# Fitting a minibinder to the UPF0235 protein DRP10_00435

A lone tyrosine, sitting in a strand with a histidine beside it and several lysines nearby, marks this site on DRP10_00435, a UPF0235 protein from a Candidatus Aenigmatarchaeota archaeon. An 89-residue minibinder meets it with a set of strands and their connecting loops. Every structure here, and every verdict on whether binding rises, falls or holds, comes from computation rather than measurement.

Target sequence: MEVQKTKEGIRFKVKVQPKSSRNEFAGLYHDALKIKLTAQPLEGKANKALIDFLADWFGVKKSQVEIVSGQLSNIKIIKVIGDGSNLMKRIRELTSS

Starting binder: DPPFPFLPEKPGEPAEYHFEEEGRKIFVDVYYLGNGRYEIWINTEDGKVLRLRVSKKKIRTRKRALRLFRKFARELLRSKKKVIVVEVN

Folding the sequences together gives this model.
Amino acid sequence: MEVQKTKEGIRFKVKVQPKSSRNEFAGLYHDALKIKLTAQPLEGKANKALIDFLADWFGVKKSQVEIVSGQLSNIKIIKVIGDGSNLMKRIRELTSS
Amino acid sequence: DPPFPFLPEKPGEPAEYHFEEEGRKIFVDVYYLGNGRYEIWINTEDGKVLRLRVSKKKIRTRKRALRLFRKFARELLRSKKKVIVVEVN
């Protein structure tokens, strides 16, 4: 998984799997971070659930999590605004386990 | 032509597949809708999506499914639209 450190924070690719039994990280799918969500795929609820899940996990405000591309796709580019070094350390915990 | 081994038989989590088309990574999610019908999401890395509905017979075998996925992946890659919706009888 490739995580880009930017001036504003970090940027990475996710693969969303909706209609799952719980919200959880599910490892890597190809080069994307796989995230299972309980929300339905065909409504904006999946995007809100993704933002809420990531904001809670990173310990940032919901406004600090953006979907840069793929609003209507299961492949999305995510930006998390904040201290890039702290955010990089946080996301490395998902790939080191 | 062998069966498509990951075709879902119940509503719920999609079957997932990926391949390369025209040098681009393509991600496919296959959702069972019930009554032998499926909804397929073909996704590009840059967030474009083509959604199509098909009967089981169009994707029952690996060869049929891959041919259909590649056809619509090419259509999606060549389109300027971010979202395409298709119904295949």
């Amino acid at each position: 998984m490739e995580v880009q450190k930017t001036k504003e924070g970090i940027r990475f690719k996710v693969k969303v799997q909706p209609k799952s039994s719980r919200n959880e990280f599910a490892g890597l799918y190809h080069d994307a971070l796989k995230i299972k969500l309980t929300a339905q795929p065909l409504e904006g609820k999946a995007n809100k659930a993704l933002i809420d899940f990531l904001a809670d996990w990173f310990g940032v405000k919901k406004s600090q999590v953006e979907i840069v591309s793929g609003q209507l796709s299961n492949i999305k580019i995510i930006k998390v605004i904040g201290d890039g070094s702290n955010l990089m350390k946080r996301i490395r915990e998902l790939t080191s386990s | 032509d062998p069966p498509f081994p990951f075709l879902p038989e119940k509503p719920g989590e999609p079957a997932e597949y990926h391949f390369e088309e025209e040098g681009r990574k393509i991600f496919v999610d296959v959702y069972y809708l019930g009554n032998g019908r499926y909804e397929i999401w073909i996704n590009t890395e840059d967030g474009k999506v083509l959604r199509l509905r098909v009967s089981k017979k169009k994707i029952r075998t690996r060869k049929r499914a891959l041919r259909l996925f590649r056809k619509f992946a090419r259509e999606l890659l060549r389109s300027k639209k971010k979202v395409i919706v298709v119904e295949v009888n």

Each trial makes its swaps in the reference, the best design so far. Swapped residues always belong to the binder, and the residues they contact belong to the target.

## The binder's loops and central strands

Trial 1 changes glycine 12 to aspartate, lysine 25 to isoleucine and glycine 47 to asparagine. Both glycines sit in loops and hardly reach the target, while Lys25, in strand 2, hydrogen-bonds to His30 and forms a salt bridge with Asp31. The variant ranks far higher and becomes the reference. Asn47 rests against Gly70 and Leu72 and hydrogen-bonds to the backbone of Gln71 and Leu72. Ile25 lies against His30, and Asp12 only grazes the target. An amide suits an exposed loop backbone, so Asn47 is a plausible contributor, though its share is not isolated.

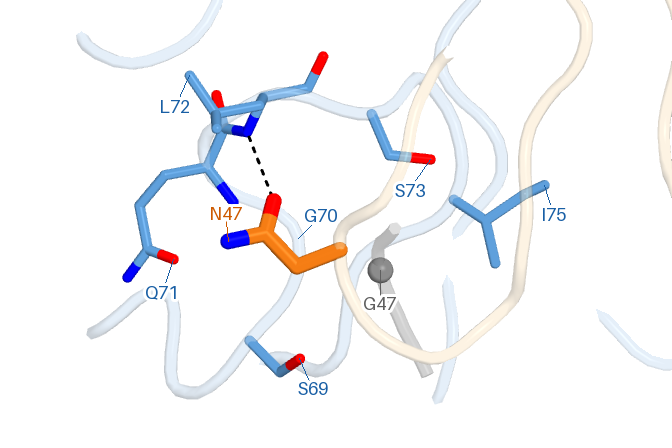
Glycine 47 to asparagine beside target Gly70, Gln71 and Leu72, with the old side chain gray, the new one orange and target residues blue. Each close-up shows one of several predicted models, with close polar atoms joined by dashes; the description keeps to bonds found in a majority of the models.

Trial 2 takes phenylalanine 27 to tyrosine and glutamate 45 to lysine. Phe27, in strand 2, nestles among Lys15, Tyr29, His30 and Ile75, and the loop residue Glu45 pairs with Lys13. Predicted binding is much weaker, and no reliable complex emerges. The added hydroxyl may fit poorly, or the reversed charge may repel Lys13.

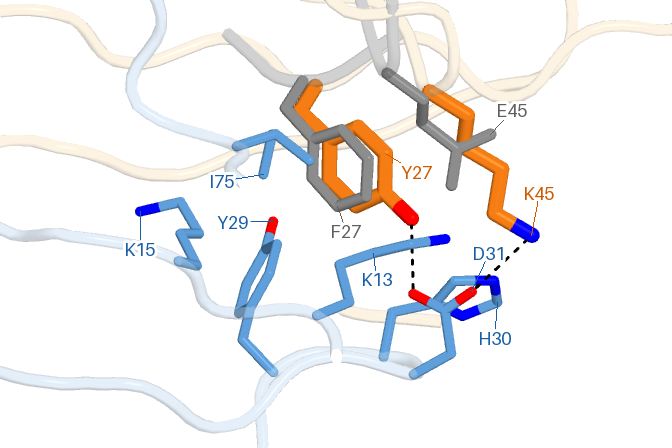
Phenylalanine 27 to tyrosine and glutamate 45 to lysine, near target Lys13, Tyr29, His30 and Ile75.

Trial 3 combines tyrosine 17 to phenylalanine, tryptophan 41 to serine and lysine 82 to glutamate. Tyr17, in strand 1, hydrogen-bonds through its backbone to Tyr29. Trp41, in strand 3, covers Pro41 and Asn74, and the loop residue Lys82 touches Leu72. This design ranks far lower, with no dependable pose. Removing the large indole is the most drastic change, but this trial alone cannot assign blame.

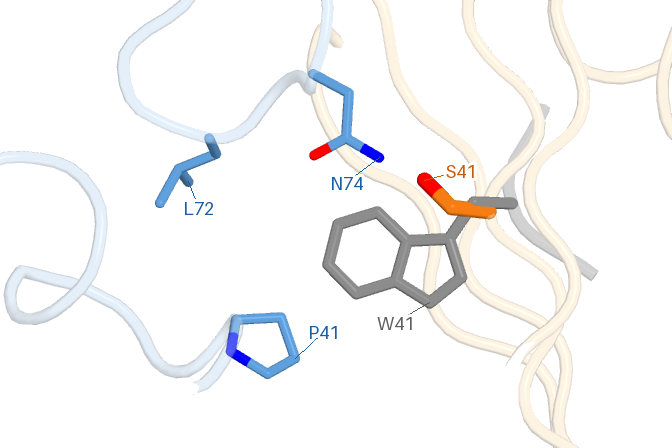
Tryptophan 41 to serine, with target Pro41, Leu72 and Asn74.

Trial 4 changes tryptophan 41 to isoleucine and returns asparagine 47 to glycine, replacing the ring on Pro41 and the amide on the Gln71–Leu72 backbone. The result is a poorer predicted binder. Both new residues make only glancing contact, and the binder's Thr44 loses its backbone hydrogen bond to Ser73. A looser hold on this target loop is a likely cause.

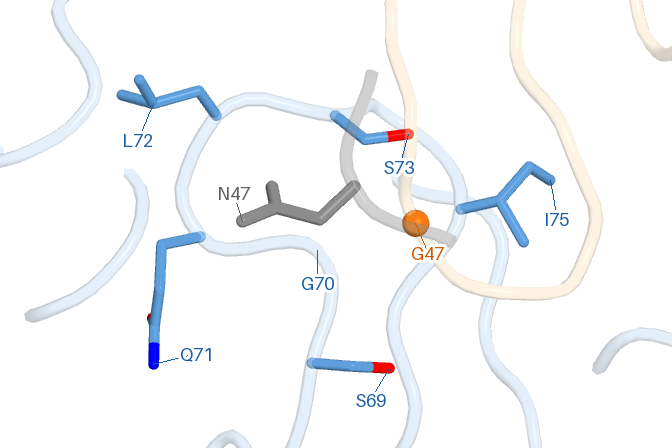
Asparagine 47 to glycine, along the target loop from Ser69 to Ile75.

## The strands facing the target's Lys15 and Tyr29

Trial 5 swaps proline 14 to leucine, aspartate 29 to tryptophan and glutamate 45 to isoleucine. The loop residue Pro14 leans on Gln17, Asp29 in strand 2 engages Lys15 and Asn74, and Glu45 pairs with Lys13. The swaps are predicted to impair binding severely, leaving the placement uncertain. Hydrophobic side chains cannot replace salt bridges, which probably matters on so lysine-rich a surface.

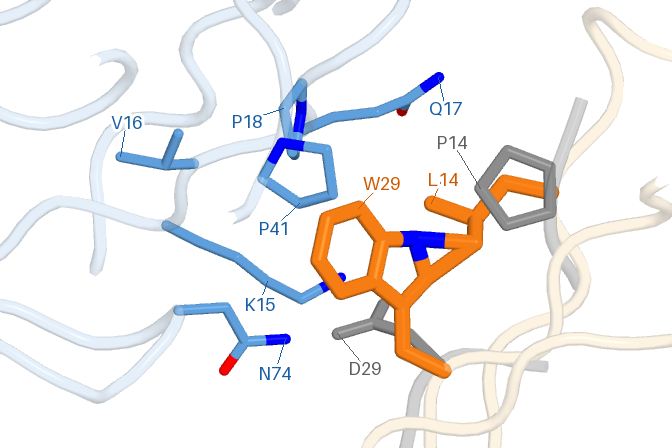
Aspartate 29 to tryptophan and proline 14 to leucine, near target Lys15, Gln17 and Asn74.

In trial 6, phenylalanine 27 to histidine alters the ring beside Tyr29 and His30, and aspartate 29 to leucine alters the partner of Lys15. The variant ranks far lower and finds no convincing pose. Polarity moves into a packing position while charge leaves a polar one, and either could be costly.

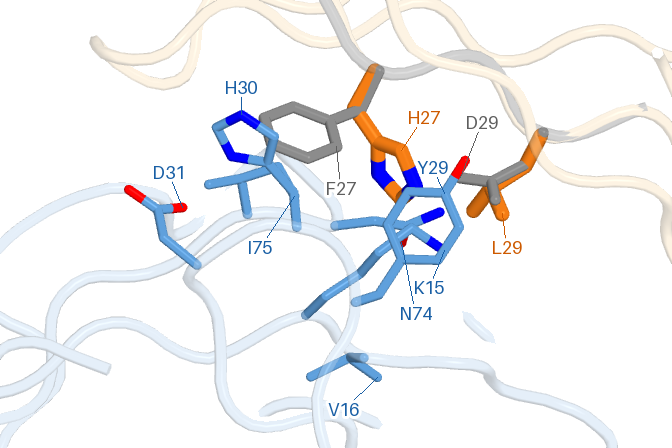
Phenylalanine 27 to histidine and aspartate 29 to leucine, overlaid on the reference pose near target Lys15, Tyr29 and His30.

Trial 7 tests histidine 18 to glutamine, aspartate 29 to glutamate and tyrosine 31 to phenylalanine. His18, in strand 1, hydrogen-bonds to Tyr29 and lies against His30. Asp29 pairs with Lys15, and both it and Tyr31, also in strand 2, hydrogen-bond to Asn74. Predicted binding is far weaker, with the complex unresolved. Since the acid is retained, side-chain reach, the histidine ring or the tyrosine hydroxyl may matter.

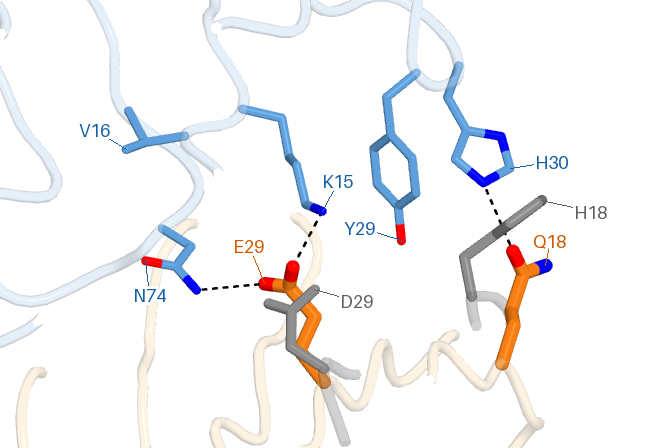
Aspartate 29 to glutamate and histidine 18 to glutamine, near target Lys15, Tyr29, His30 and Asn74.

Trial 8 repeats tyrosine 17 to phenylalanine and lysine 82 to glutamate, at the contacts with Tyr29 and Leu72, this time keeping Trp41. The pair is predicted to improve binding and is carried forward. Phe17 only brushes Tyr29, and Glu82 still touches Leu72. Elsewhere, the binder's Asp12 forms a backbone hydrogen bond with Ser21, and its Pro14 and Tyr31 meet Lys19. Added negative charge may suit this basic site, although the local contacts explain little. The comparison ties the loss in trial 3 to Ser41 in that background.

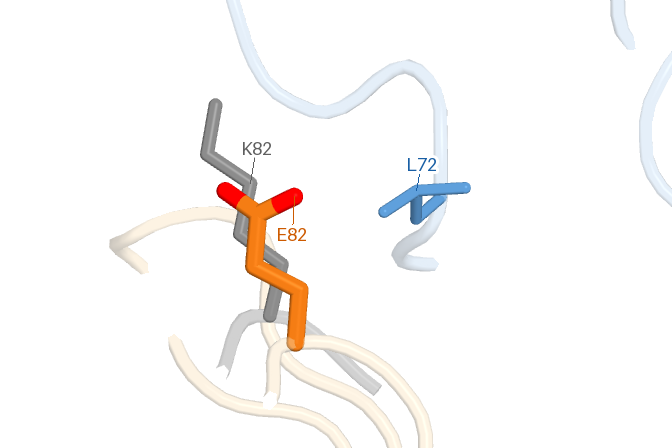
Lysine 82 to glutamate, beside target Leu72.

Trial 9 changes glutamate 13 to serine and glutamate 16 to glutamine. The loop residue Glu13 scarcely reaches Lys19, whereas Glu16, in strand 1, forms salt bridges with Lys15 and Lys34 and rests on Tyr29. The design is a much poorer predicted binder, lacking a trustworthy pose. Glutamine keeps the shape of glutamate without its charge, so the lost salt bridges are the likelier cause.

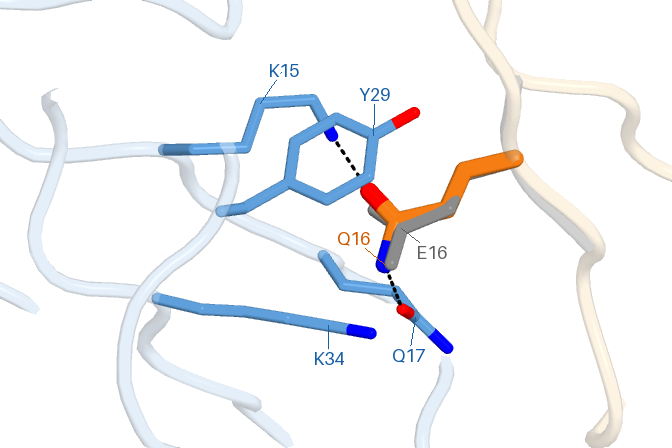
Glutamate 16 to glutamine, among target Lys15, Tyr29 and Lys34.

## Around the target's Leu72 and Asn74

Trial 10 pairs tryptophan 41 to serine with valine 49 to alanine. Trp41 lies on Pro41, and Val49, in strand 4, on Leu72. The variant ranks higher and is the new reference. Both small residues almost lose touch with the target. Meanwhile the binder's Phe27 regains contact with Lys15, Tyr31 hydrogen-bonds to the backbone of Pro18, and Asp12 shifts onto Ser20. This sequence differs from trial 3 only by Ala49, so that swap makes Ser41 acceptable. Trimming both may let the sheet settle differently, but the contacts do not establish why.

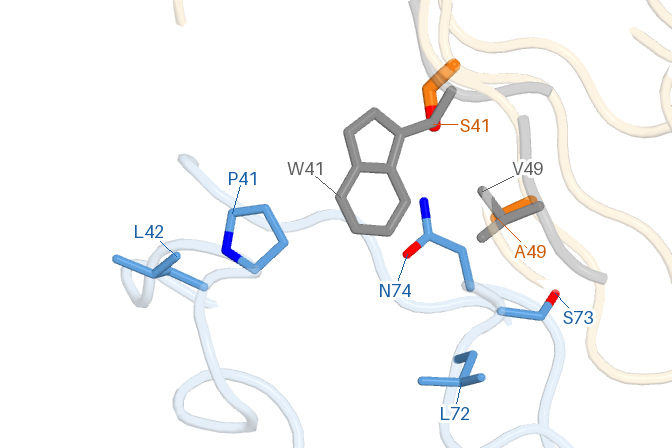
Tryptophan 41 to serine and valine 49 to alanine, facing target Pro41, Leu72, Ser73 and Asn74.

Trial 11 takes glutamate 16 to isoleucine and asparagine 47 to serine, replacing the partners of Lys15 and Lys34 and of the Gln71–Leu72 backbone. Predicted binding is much weaker, and no pose is well supported. Isoleucine cannot pair with lysines, and serine may be too short to reach the loop.

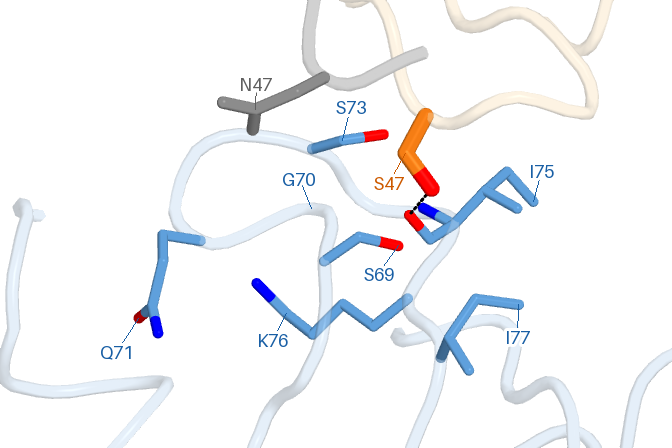
Asparagine 47 to serine, near target Gly70, Gln71 and Ser73.

Trial 12 makes two swaps in strand 3, glutamate 39 to arginine and asparagine 43 to glutamine. Glu39 forms a salt bridge with Lys19, and Asn43 hydrogen-bonds to the backbone of Asn74. The variant ranks far lower and cannot be placed reliably. Arginine probably repels Lys19, and the longer amide may overshoot its partner.

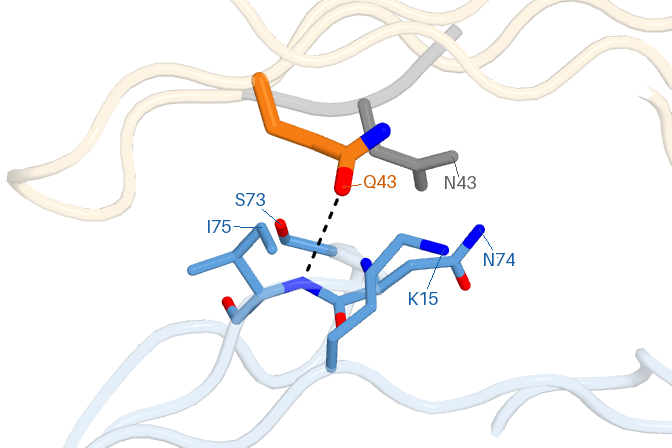
Asparagine 43 to glutamine, with target Ser73, Asn74 and Ile75.

Trial 13 tries phenylalanine 27 to tryptophan, amid Lys15, Tyr29, His30 and Ile75, and asparagine 47 to leucine, at the Gln71–Leu72 backbone. Together they are predicted to impair binding greatly. Trp27 keeps the ring's neighbors except Lys15. Leu47 lies against Ser69, Gly70 and Ile75 but offers no side-chain hydrogen bonds, and the binder's Glu39 loses Lys19. The new packing apparently fails to repay the lost polar contacts.

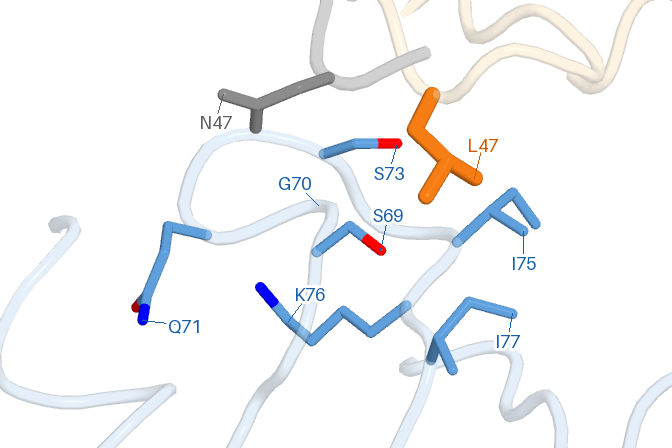
Asparagine 47 to leucine, beside target Ser69, Gly70 and Ile75.

Trial 14 combines aspartate 12 to glutamine, glutamate 16 to lysine and asparagine 43 to alanine. The original residues contact Ser20, the Lys15–Lys34 pair and Asn74, respectively. A far poorer predicted binder results, with no credible pose. Placing a lysine between lysines is an obvious liability, though the amide at Asn74 also disappears.

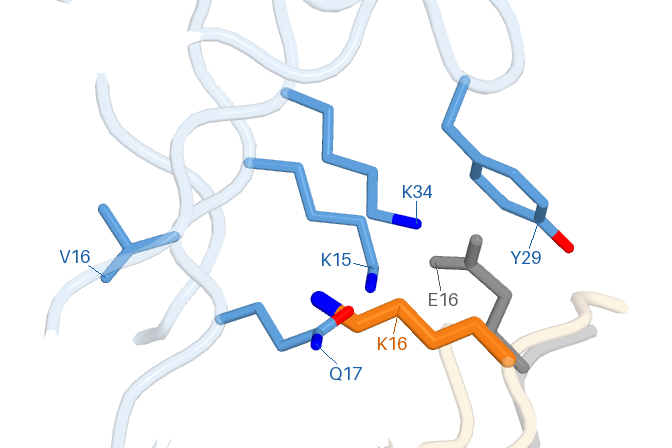
Glutamate 16 to lysine, overlaid on the reference pose near target Lys15, Tyr29 and Lys34.

Trial 15 changes asparagine 43 to aspartate, at the Asn74 backbone, and lysine 48 to tryptophan, in a loop that skims Ser73. The design ranks far lower. Both new residues keep their predecessors' contacts, while the binder's Asp12 leaves Ser20 and its Tyr31 loses the bond to Pro18. The local contacts do not explain so large a drop.

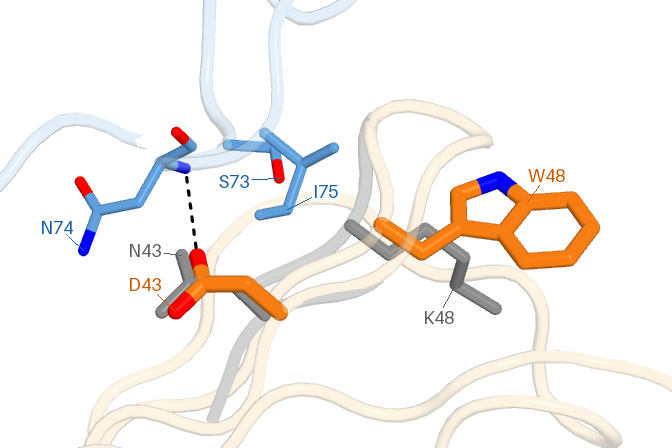
Asparagine 43 to aspartate and lysine 48 to tryptophan, near target Ser73, Asn74 and Ile75.

## The target's lysines and neighboring loops

Trial 16 swaps glutamate 16 to tryptophan, phenylalanine 17 to tyrosine and isoleucine 25 to glutamate. Glu16 bridges Lys15 and Lys34, the Phe17 backbone now bonds to Tyr29, and Ile25 touches His30. Predicted binding is far weaker, and the arrangement is uncertain. The salt bridges are presumably lost, and Glu25 may also bring negative charge close to the target's Asp31.

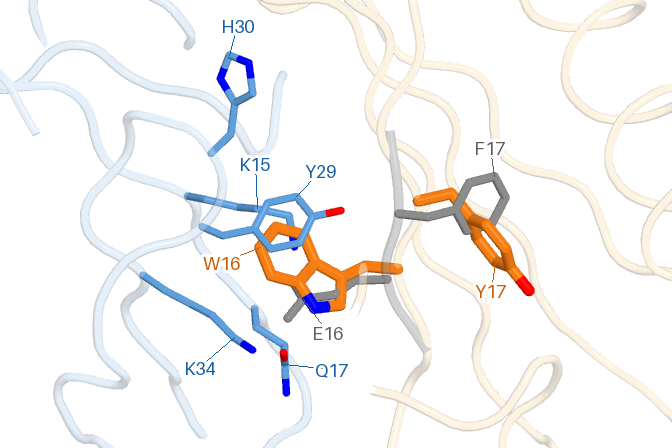
Glutamate 16 to tryptophan and phenylalanine 17 to tyrosine, overlaid on the reference pose near target Lys15, Tyr29 and Lys34.

In trial 17, glutamate 16 to lysine accompanies asparagine 47 to isoleucine, again at the lysine pair and the Gln71–Leu72 backbone. The variant ranks far lower, without a dependable complex. Every design lacking Glu16 fares this way, which suggests its charge matters, although it is never swapped alone.

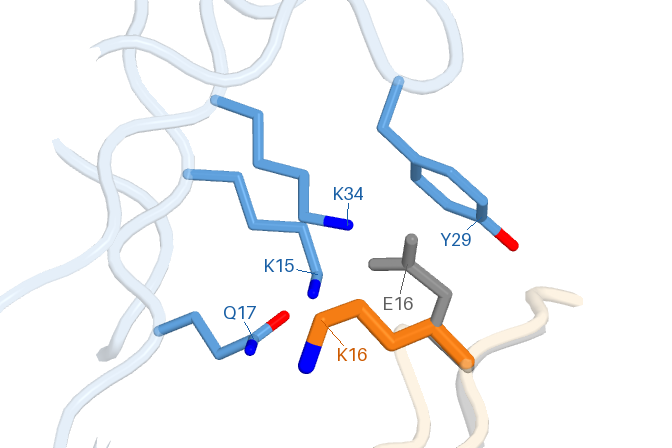
Glutamate 16 to lysine, laid onto the reference pose with target Lys15, Gln17, Tyr29 and Lys34.

Trial 18 takes aspartate 29 to glutamate and serine 41 to lysine. Asp29 pairs with Lys15, and Ser41 only grazes Asn74. These swaps are predicted to impair binding sharply, and the pose is in doubt. As in trial 7, the longer acid may fit poorly, while Lys41 adds positive charge to a basic neighborhood.

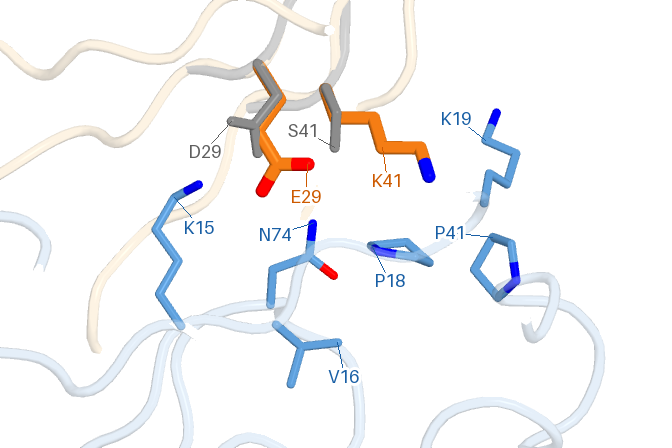
Aspartate 29 to glutamate and serine 41 to lysine, near target Lys15, Lys19, Pro41 and Asn74.

Trial 19 couples asparagine 43 to aspartate, at the Asn74 backbone, with alanine 49 to serine, at the fringe of Leu72 and Ser73. The design is a much poorer predicted binder. Asp43 keeps the backbone bond and adds another to Ser73, which Ser49 also touches, but the binder again loses its contact with Ser20 and its bond to Pro18. Both Asp43 variants rank far lower, suggesting that a charge is less welcome here than a neutral amide.

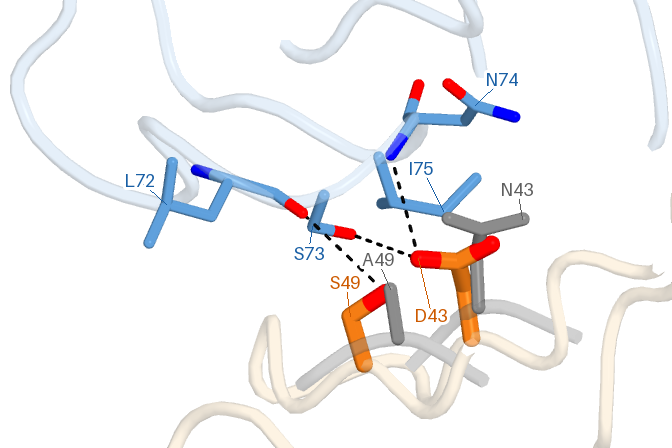
Asparagine 43 to aspartate and alanine 49 to serine, along target Leu72 to Ile75.

## The whole interface

The best design is that of trial 10, which ranks far higher than the start and has a confidently modelled interface. It carries Asp12, Phe17, Ile25, Ser41, Asn47, Ala49 and Glu82.

Final binder: DPPFPFLPEKPDEPAEFHFEEEGRIIFVDVYYLGNGRYEISINTEDNKALRLRVSKKKIRTRKRALRLFRKFARELLRSKKEVIVVEVN

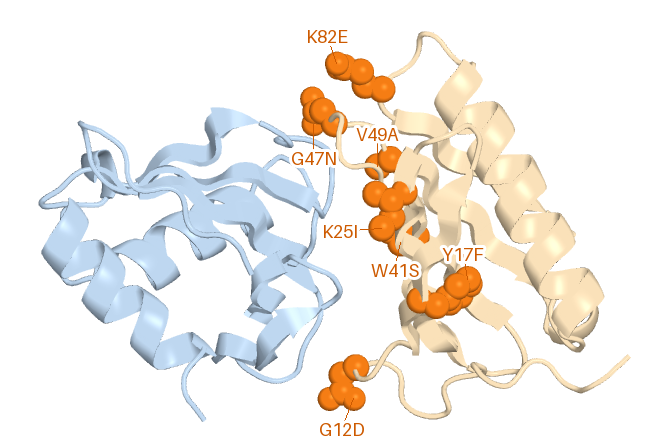
The final complex, with the target pale blue, the binder pale orange and side chains that differ from the start as orange spheres.

The predictions favor a binder that answers the target's lysines with acids: Glu16 for Lys15 and Lys34, the short Asp29 for Lys15, Glu39 for Lys19 and Glu45 for Lys13. Around the target's Tyr29 and His30, they favor the plain ring of Phe27, supported by His18, Ile25 and the backbone of residue 17. The target loop from Gly70 to Asn74 appears best served by the neutral amides Asn43 and Asn47, which hydrogen-bond to its backbone. Small residues at binder positions 41 and 49 are favored as a pair, but serine at 41 is disfavored while valine remains at 49.

Because the swaps come in groups, these preferences are inferences. The predictions argue against neutralizing or reversing the acids that face lysines, lengthening Asp29, altering the Phe27 ring, and replacing either asparagine with a charged, hydrophobic or differently sized side chain.